Substitutions in an antibody Fv directed at a MafI family immunity protein

The target was a MafI family immunity protein from Streptomycetaceae: MTVDRGAVQASWNRTRNHLDAARAHLTGLANIDLSATLEFLEHNELELAFDCLVDLGHDLDLPLAFWQHLDRAAREMGLYSDALHTPHLTAADLCRRHLAAASEQERPPLTR

The starting Fv, with its heavy (HC) and light (LC) chains each numbered sequentially, was: VH: QITLKESGPTLVKPTQTLTLTCTFSGFSLDVGHRRVSWIRQPPGKALEWLASISRRDIQAYNPSLKSRLTVTKDTSKNQVVLTMTNMDPVDTATYYCARSHQGLVHVWGQGTLVTVSS VL: DIQMTQSPSSLSTSVGDRVTITCRASQDISNFLAWYQQKPGKAPKLLIYDASTLHSGVASRFSGSGSGTDFTFTISSLQPEDVATYFCQQHYSLLVTFGQGTKLEIK

Modelled complex:
């Protein structure tokens, strides 16, 4: 029995809320397939949902709010840690790059 | 220097299809993360965003008008085309094309007034 | 749809006066709010984005503040060239929406 169950569930809920808010930014776009993202969210595969959202949003010129929600989710899940090789480091790096680029008027877009 | 200019008919009849062309210079939709957006303003009324398109042909449409709107691009000509079906007198407005980035509208065309009347 | 409501709809005041316009969003948009100036017969001009950041080349008498749902635009000392319609726009969503505008006139 762990005393941390409530804290872990609260962290998952905050993470899910941020991922859902990011996903909502894609809902109005034509020809965007959210089926994989929604399946991962349904099964609580939050890191995979994050990866999908970064991949879908990377090249769409989305609002800064999309990237801020993904950043909050990444912080909750610890995806910016350099402690271990993880399959999520590339997605986390792309998210961070979009946030850094947003600090300028007429920001040069991240193209790769 | 970035410029955009709207061209097309200034008078259409109810039920006709409006086709407007935005010709732009000083940037390309082939690279980067930019959108060309269409925004209209009925005389004396609020601005209403219609649609936008990016380099990957990812369109976004105003949900209340989505069934009537199509936006396409020809990047070799630096042009974006808006098509709006089943025009009605309430659609009388100045139509702008604009360059936007992350929802911000940085550069606007001069606009073209389209009047819809019999 | 994120609805933007401005107040007042029109305002008549004197050169040198402080002008305040408010904008309310129907949901939390963090600080993703922009202010535009539109003179008669002209396209809008971006003045402020991210609630309080002045766009390049914009006079320092213009300012903005707020976050969440309530935002304020201020002209510290009205100049004759500031006669225009001012409107807010949320840039939280790619599906952008605008306030209905505030017409500013000089007495």

All structures and changes in binding were computed predictions, and none was confirmed by measurement.

The first mutant carried HC G32Y in CDR-H1, and its predicted affinity rose relative to its parent, the starting Fv. The glycine had made no lasting contact, whereas the tyrosine lay against target D61 and Q105. The binder also repositioned: HC H33 reached target L62 and A102, HC R55 formed a salt bridge with target D61, and HC H101 lost its hydrogen bond to that aspartate. The gain may have come from both the added aromatic surface and the rearrangement. This mutant became the parent.

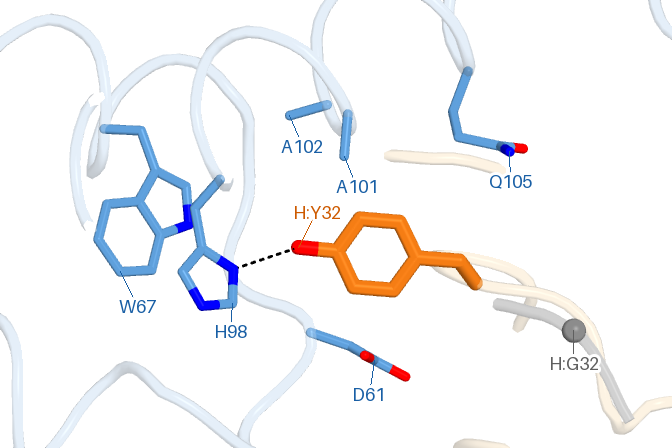
HC G32Y near target D61, H98 and Q105, with the old binder laid onto the new pose, the old side chain gray, the new one orange and target residues blue. The close-ups each come from a single predicted structure, whose polar contacts are dashed; a bond that most other predictions lack is treated as absent in the text.

Against the parent, LC Y92W in CDR-L3 was predicted to be much the weaker binder. The tyrosine had rested on target H25 and A65 and hydrogen-bonded to target H69, all helical residues. Tryptophan is bulkier and lacks the hydroxyl, so it may have fitted poorly, but the mutant could not be placed reliably on the target. The parent was kept.

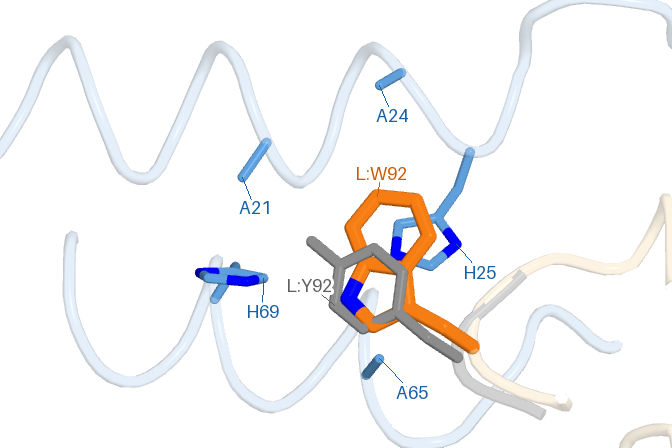
LC Y92W beside target H25, A65 and H69.

The HC Y61F substitution in CDR-H2 appeared to hurt computed binding and was dropped. The tyrosine had only grazed target G28, and the phenylalanine made no consistent contact. The pose moved, however, taking HC Y32 off target D61 and HC H33 away from target L62 and A102, while other contacts formed. The local contacts did not explain why removing a peripheral hydroxyl had this effect.

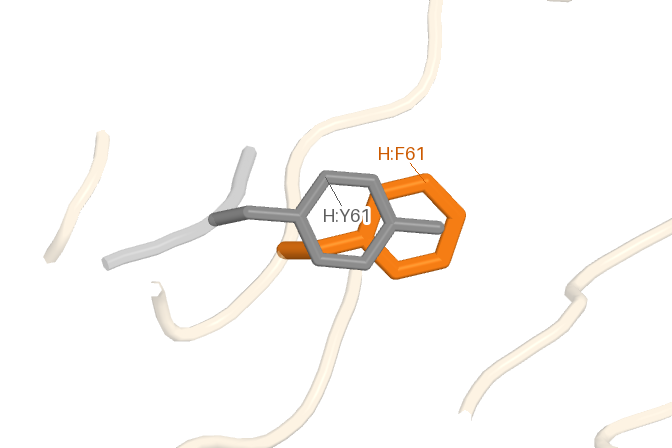
HC Y61F, with no target residue near enough to be drawn.

With HC R55Y in CDR-H2, the binder was predicted to underperform the parent. The arginine had formed a salt bridge with target D61; the tyrosine instead leaned on target D59 and hydrogen-bonded to it. In the altered pose, HC Y32 and H33 also lost packing against target D61. A neutral ring was probably a poor exchange for a positive charge beside this acidic loop, and the arginine stayed.

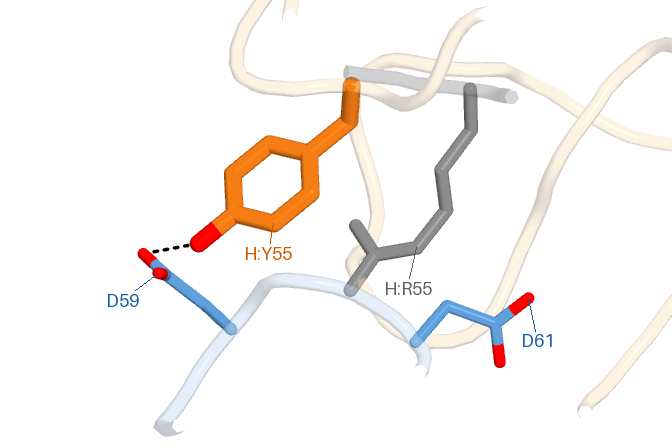
HC R55Y beside target D59 and D61.

Swapping in LC Y49H/L94F left a far weaker predicted binder, and neither substitution was kept. LC Y49, in the framework, had only brushed target E106, while LC L94 in CDR-L3 had sat against the nonpolar target residues L29 and P63. Phenylalanine may have been too large for that patch, but no dependable model of the complex emerged and the two effects could not be separated.

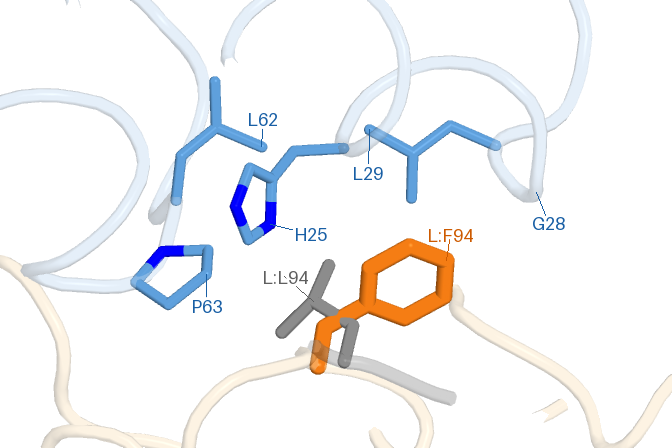
LC L94F near target L29, L62 and P63.

For HC S54N with LC S93Y, the predicted consequence was improved binding. Both serines had been marginal contacts, the first with target D61 and the second with target H25. In CDR-H2, the longer asparagine hydrogen-bonded to target D61 and the backbone of target D59. In CDR-L3, the tyrosine laid its ring against target H25. As the pose adjusted, HC Y32 reached target H98, and HC R35 and LC Y92 gained hydrogen bonds. Either larger side chain may have closed a gap left by serine, and both passed into the new parent.

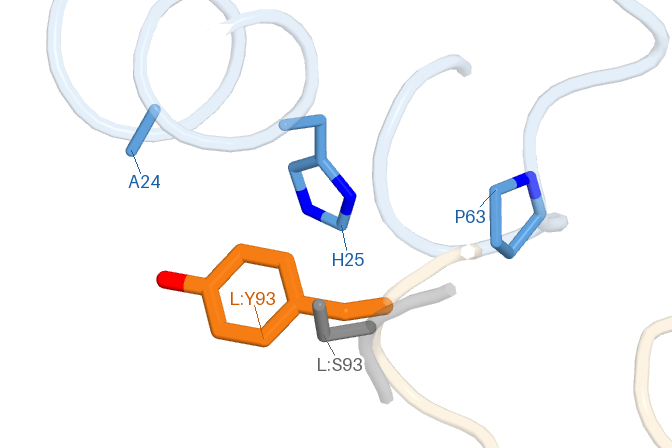
LC S93Y beside target A24, H25 and P63.

The next mutant carried HC R34V/Q102F, and its computed affinity exceeded the parent's. Valine in CDR-H1 gave up the arginine's salt bridge with target E106 and only skimmed target D61. In CDR-H3, the glutamine had contacted target P63, L64 and A102. The phenylalanine settled among target L64, H98, A101 and A102, and a main-chain hydrogen bond to the L64 backbone replaced the one made by glutamine. Nearby, HC Y32 engaged target H58, and HC H33 moved onto target H98. An aromatic ring plausibly suited this largely nonpolar helical surface, although neither substitution was tested alone. The double mutant became the parent.

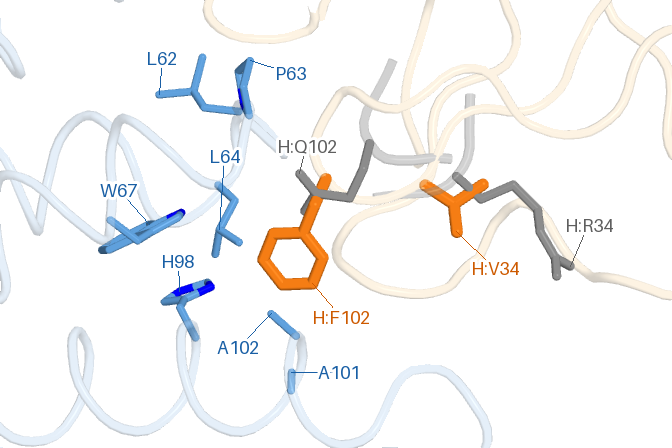
HC R34V/Q102F with target L64, W67, H98, A101 and A102.

Compared with this parent, HC H33S in CDR-H1 was expected to bind far more weakly. Serine preserved the main-chain hydrogen bond to target D61 but lost the histidine's contact with target H98. The neighboring HC Y32 also left target H58 and hydrogen-bonded to H98 instead. The imidazole, which was retained, seemed both to supply packing and to hold its neighbor in position.

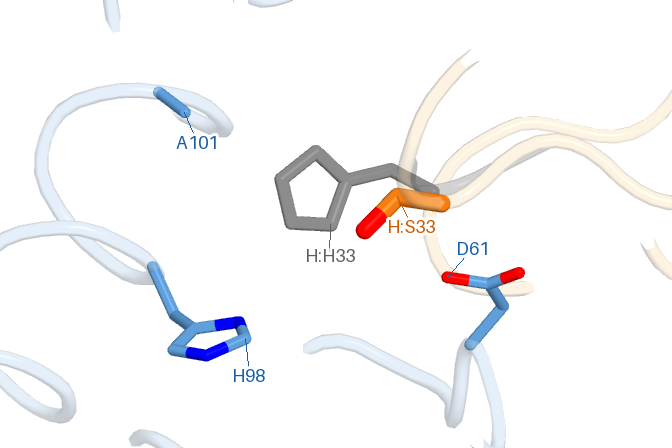
HC H33S near target D61, H98 and A101.

The HC R56I/F102R pair appeared to hurt predicted binding severely and was set aside. In CDR-H2, isoleucine could not replace the arginine's salt bridge with target D59 and scarcely reached that residue. In CDR-H3, the new arginine lay along target L62, P63 and A102, without the phenylalanine's contacts to target L64, H98 and A101, and the pose shifted. Charge had been removed from an acidic site and added to a mostly nonpolar one, and either could have been costly.

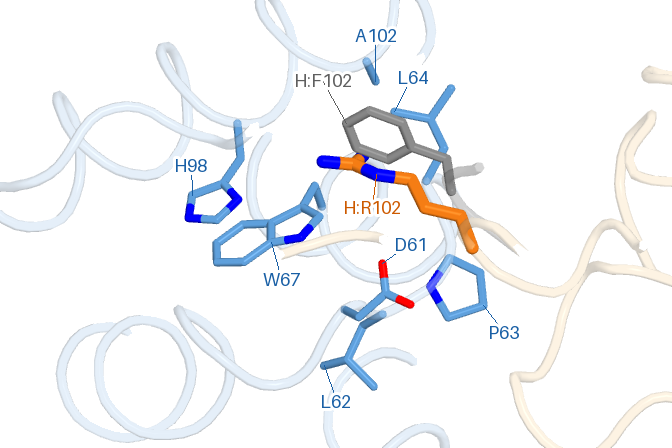
HC F102R among target L62, P63, L64, H98 and A102.

With HC H106D in CDR-H3, the binder roughly matched the parent in the predictions. Neither histidine nor aspartate made a persistent contact with the target, which probably explained why the added charge was tolerated. The substitution was not carried forward.

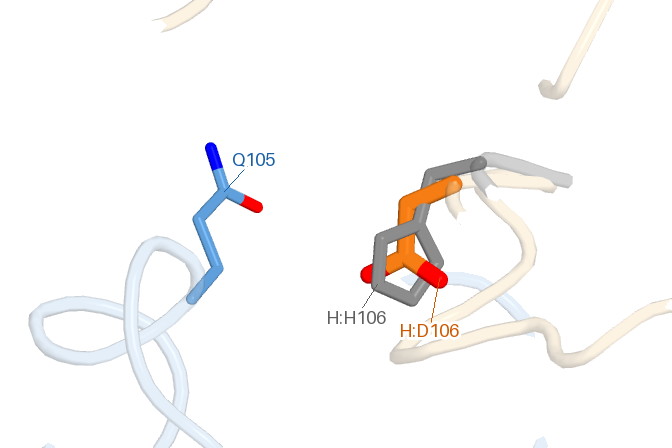
HC H106D with target Q105.

Introducing LC Y92D gave a weaker modelled binder, so the tyrosine remained. The main-chain hydrogen bond to target H25 survived, but the ring's packing against target H25, A65 and H69 disappeared, as did the hydrogen bond to H69. Aspartate can pair with histidine, but here it was apparently too short to cover the site.

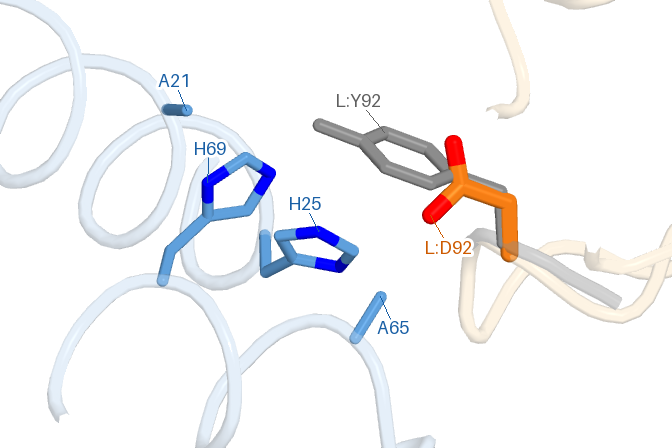
LC Y92D beside target H25, A65 and H69.

For HC R56K with LC Y93N, the prediction was that binding worsened. Lysine stayed against target D59 but, despite its charge, did not reproduce the salt bridge made by arginine's broader guanidinium group. Asparagine made only glancing contact with target H25 and P63, where tyrosine had covered target A24 and H25. Either loss might have accounted for the decline, and the parent was unchanged.

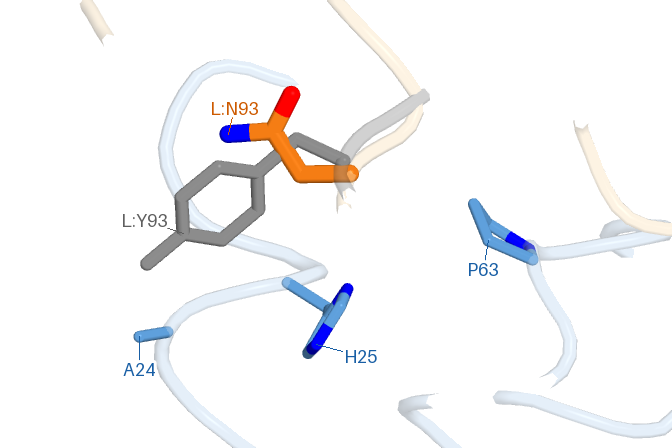
LC Y93N near target A24, H25 and P63.

Another mutant carried HC H33K/F102S, and its predicted affinity fell far below the parent's. Lysine lay against target D61 but lost both the main-chain hydrogen bond to it and the histidine's contact with target H98. Serine hardly reached the surface around target L64 and A102 that phenylalanine had occupied. The binder shifted, and HC Y32 parted from target H58. Removing both rings probably stripped away much of the packing around target H98. Neither substitution was adopted.

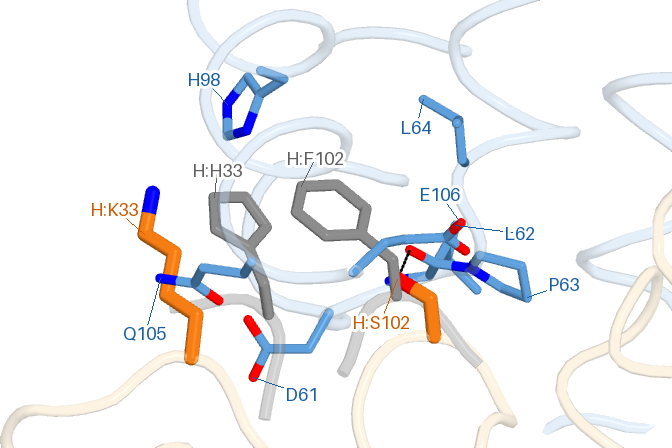
HC H33K/F102S with target D61, L62, P63, L64 and H98.

Relative to the parent, HC V34H/A60Y was predicted to be a much poorer binder and was discarded. Both positions, in CDR-H1 and CDR-H2 respectively, stayed at the fringe of the interface. The histidine lightly touched target D61 and E106, and the tyrosine brushed target L60 and D61 where alanine had brushed L29. The pose changed, however, and HC R35 lost its hydrogen bonds to the backbone of target L60 and D61, as did HC N54 to that of L60. The added bulk may have acted indirectly, by displacing the binder from this loop.

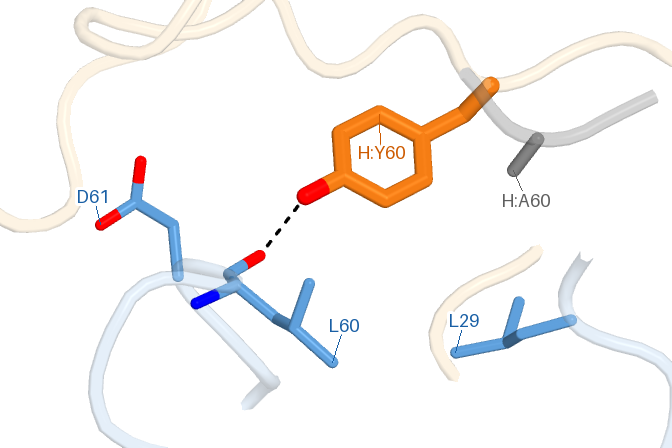
HC A60Y near target L29, L60 and D61.

The HC V31A substitution in CDR-H1 seemed to do little to computed binding. Valine and alanine alike only skirted target D61, so the trimmed methyl groups probably contributed little. A new hydrogen bond from HC R55 to the backbone of target H58 brought no evident benefit, and the parent was retained.

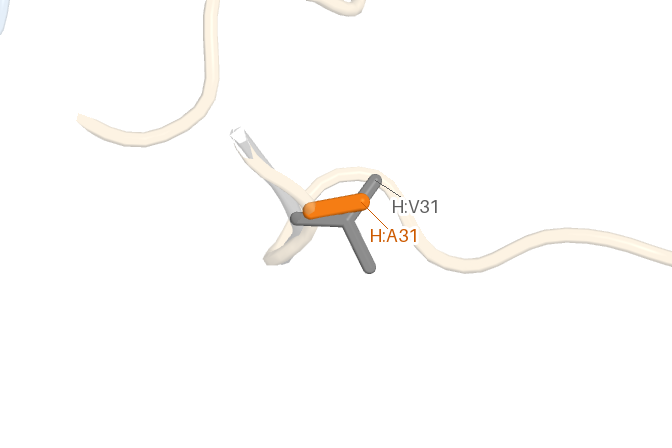
HC V31A, with no target residue close enough to show.

With LC Y92N in place, the binder fell far short of the parent in predicted binding and was not pursued. Like aspartate, asparagine kept only the main-chain hydrogen bond to target H25, and the adjacent LC Y93 also lost contact with target A24. The result again suggested that a small polar group could not stand in for the phenol ring.

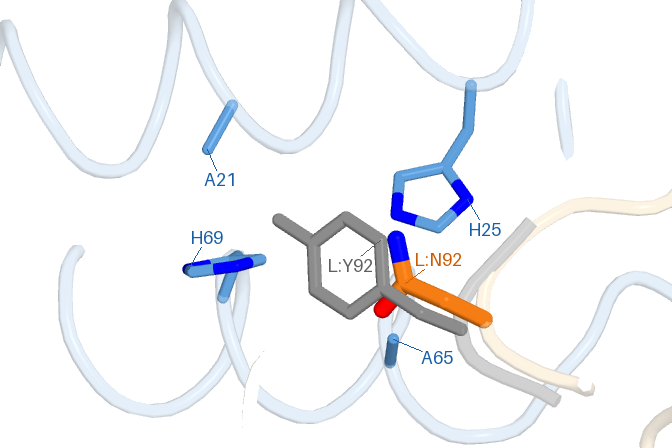
LC Y92N beside target A21, H25, A65 and H69.

Swapping in HC N54S with LC Y92S left the Fv a far weaker predicted binder, and the parent stood. The HC serine still contacted and hydrogen-bonded to target D61, but lacked the asparagine's bonds to the backbone of target D59 and L60. The LC serine kept its main-chain bond to target H25 and lost all the contacts of the tyrosine side chain. The other LC Y92 mutants suggested that this loss was damaging in itself, so the share due to HC N54S remained uncertain.

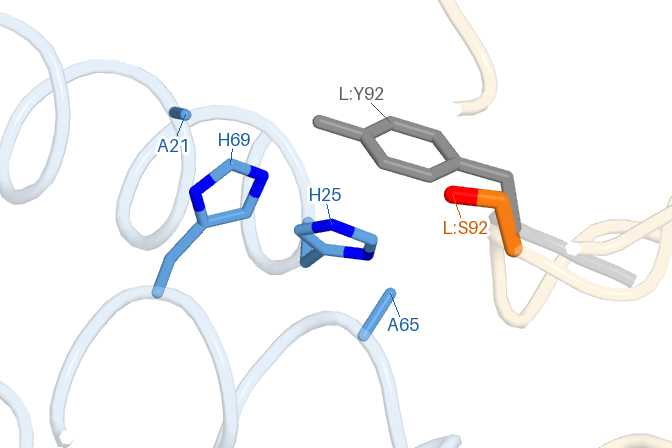
LC Y92S near target H25, A65 and H69.

The best design overall carried HC G32Y/R34V/S54N/Q102F and LC S93Y. Its interface was modelled with confidence, and it was predicted to bind far better than the starting Fv. Its sequence was: VH: QITLKESGPTLVKPTQTLTLTCTFSGFSLDVYHVRVSWIRQPPGKALEWLASINRRDIQAYNPSLKSRLTVTKDTSKNQVVLTMTNMDPVDTATYYCARSHFGLVHVWGQGTLVTVSS VL: DIQMTQSPSSLSTSVGDRVTITCRASQDISNFLAWYQQKPGKAPKLLIYDASTLHSGVASRFSGSGSGTDFTFTISSLQPEDVATYFCQQHYYLLVTFGQGTKLEIK

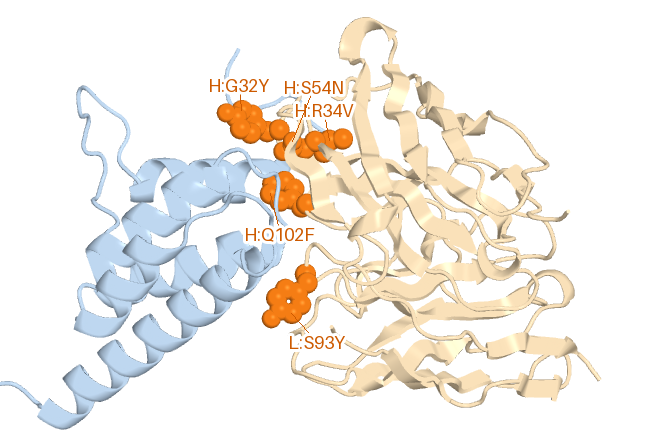
The whole final complex, with the target pale blue, the binder pale orange and the side chains that differ from the start as orange spheres.

The predictions favored positive charges and hydrogen-bond donors at the target's acidic loop, D59 to D61. HC R55 and R56 supplied the salt bridges, while HC R35 and N54 bonded to the loop's backbone. On the neighboring helices they favored rings: HC Y32, H33 and F102 around target H58, L64, H98 and A102, and LC Y92 and Y93 around target A24, H25, A65 and H69. LC F32 and HC I58 and H101, which were never varied, added further packing, as did LC L94. Single substitutions supported HC Y32, H33 and R55 and LC Y92 directly, whereas the case for HC N54, R56 and F102 and LC Y93 and L94 rested on paired changes.

The predictions disfavored every replacement tried for LC Y92, whether larger or smaller, along with loss of the ring at HC 33 or 102 and exchange of the arginines at HC 55 and 56. They also went against mutants with added bulk at HC 34 and 60 or at LC 94, and against removing the hydroxyl of HC Y61. The peripheral positions HC 31 and 106 tolerated the substitutions tried but offered no predicted gain.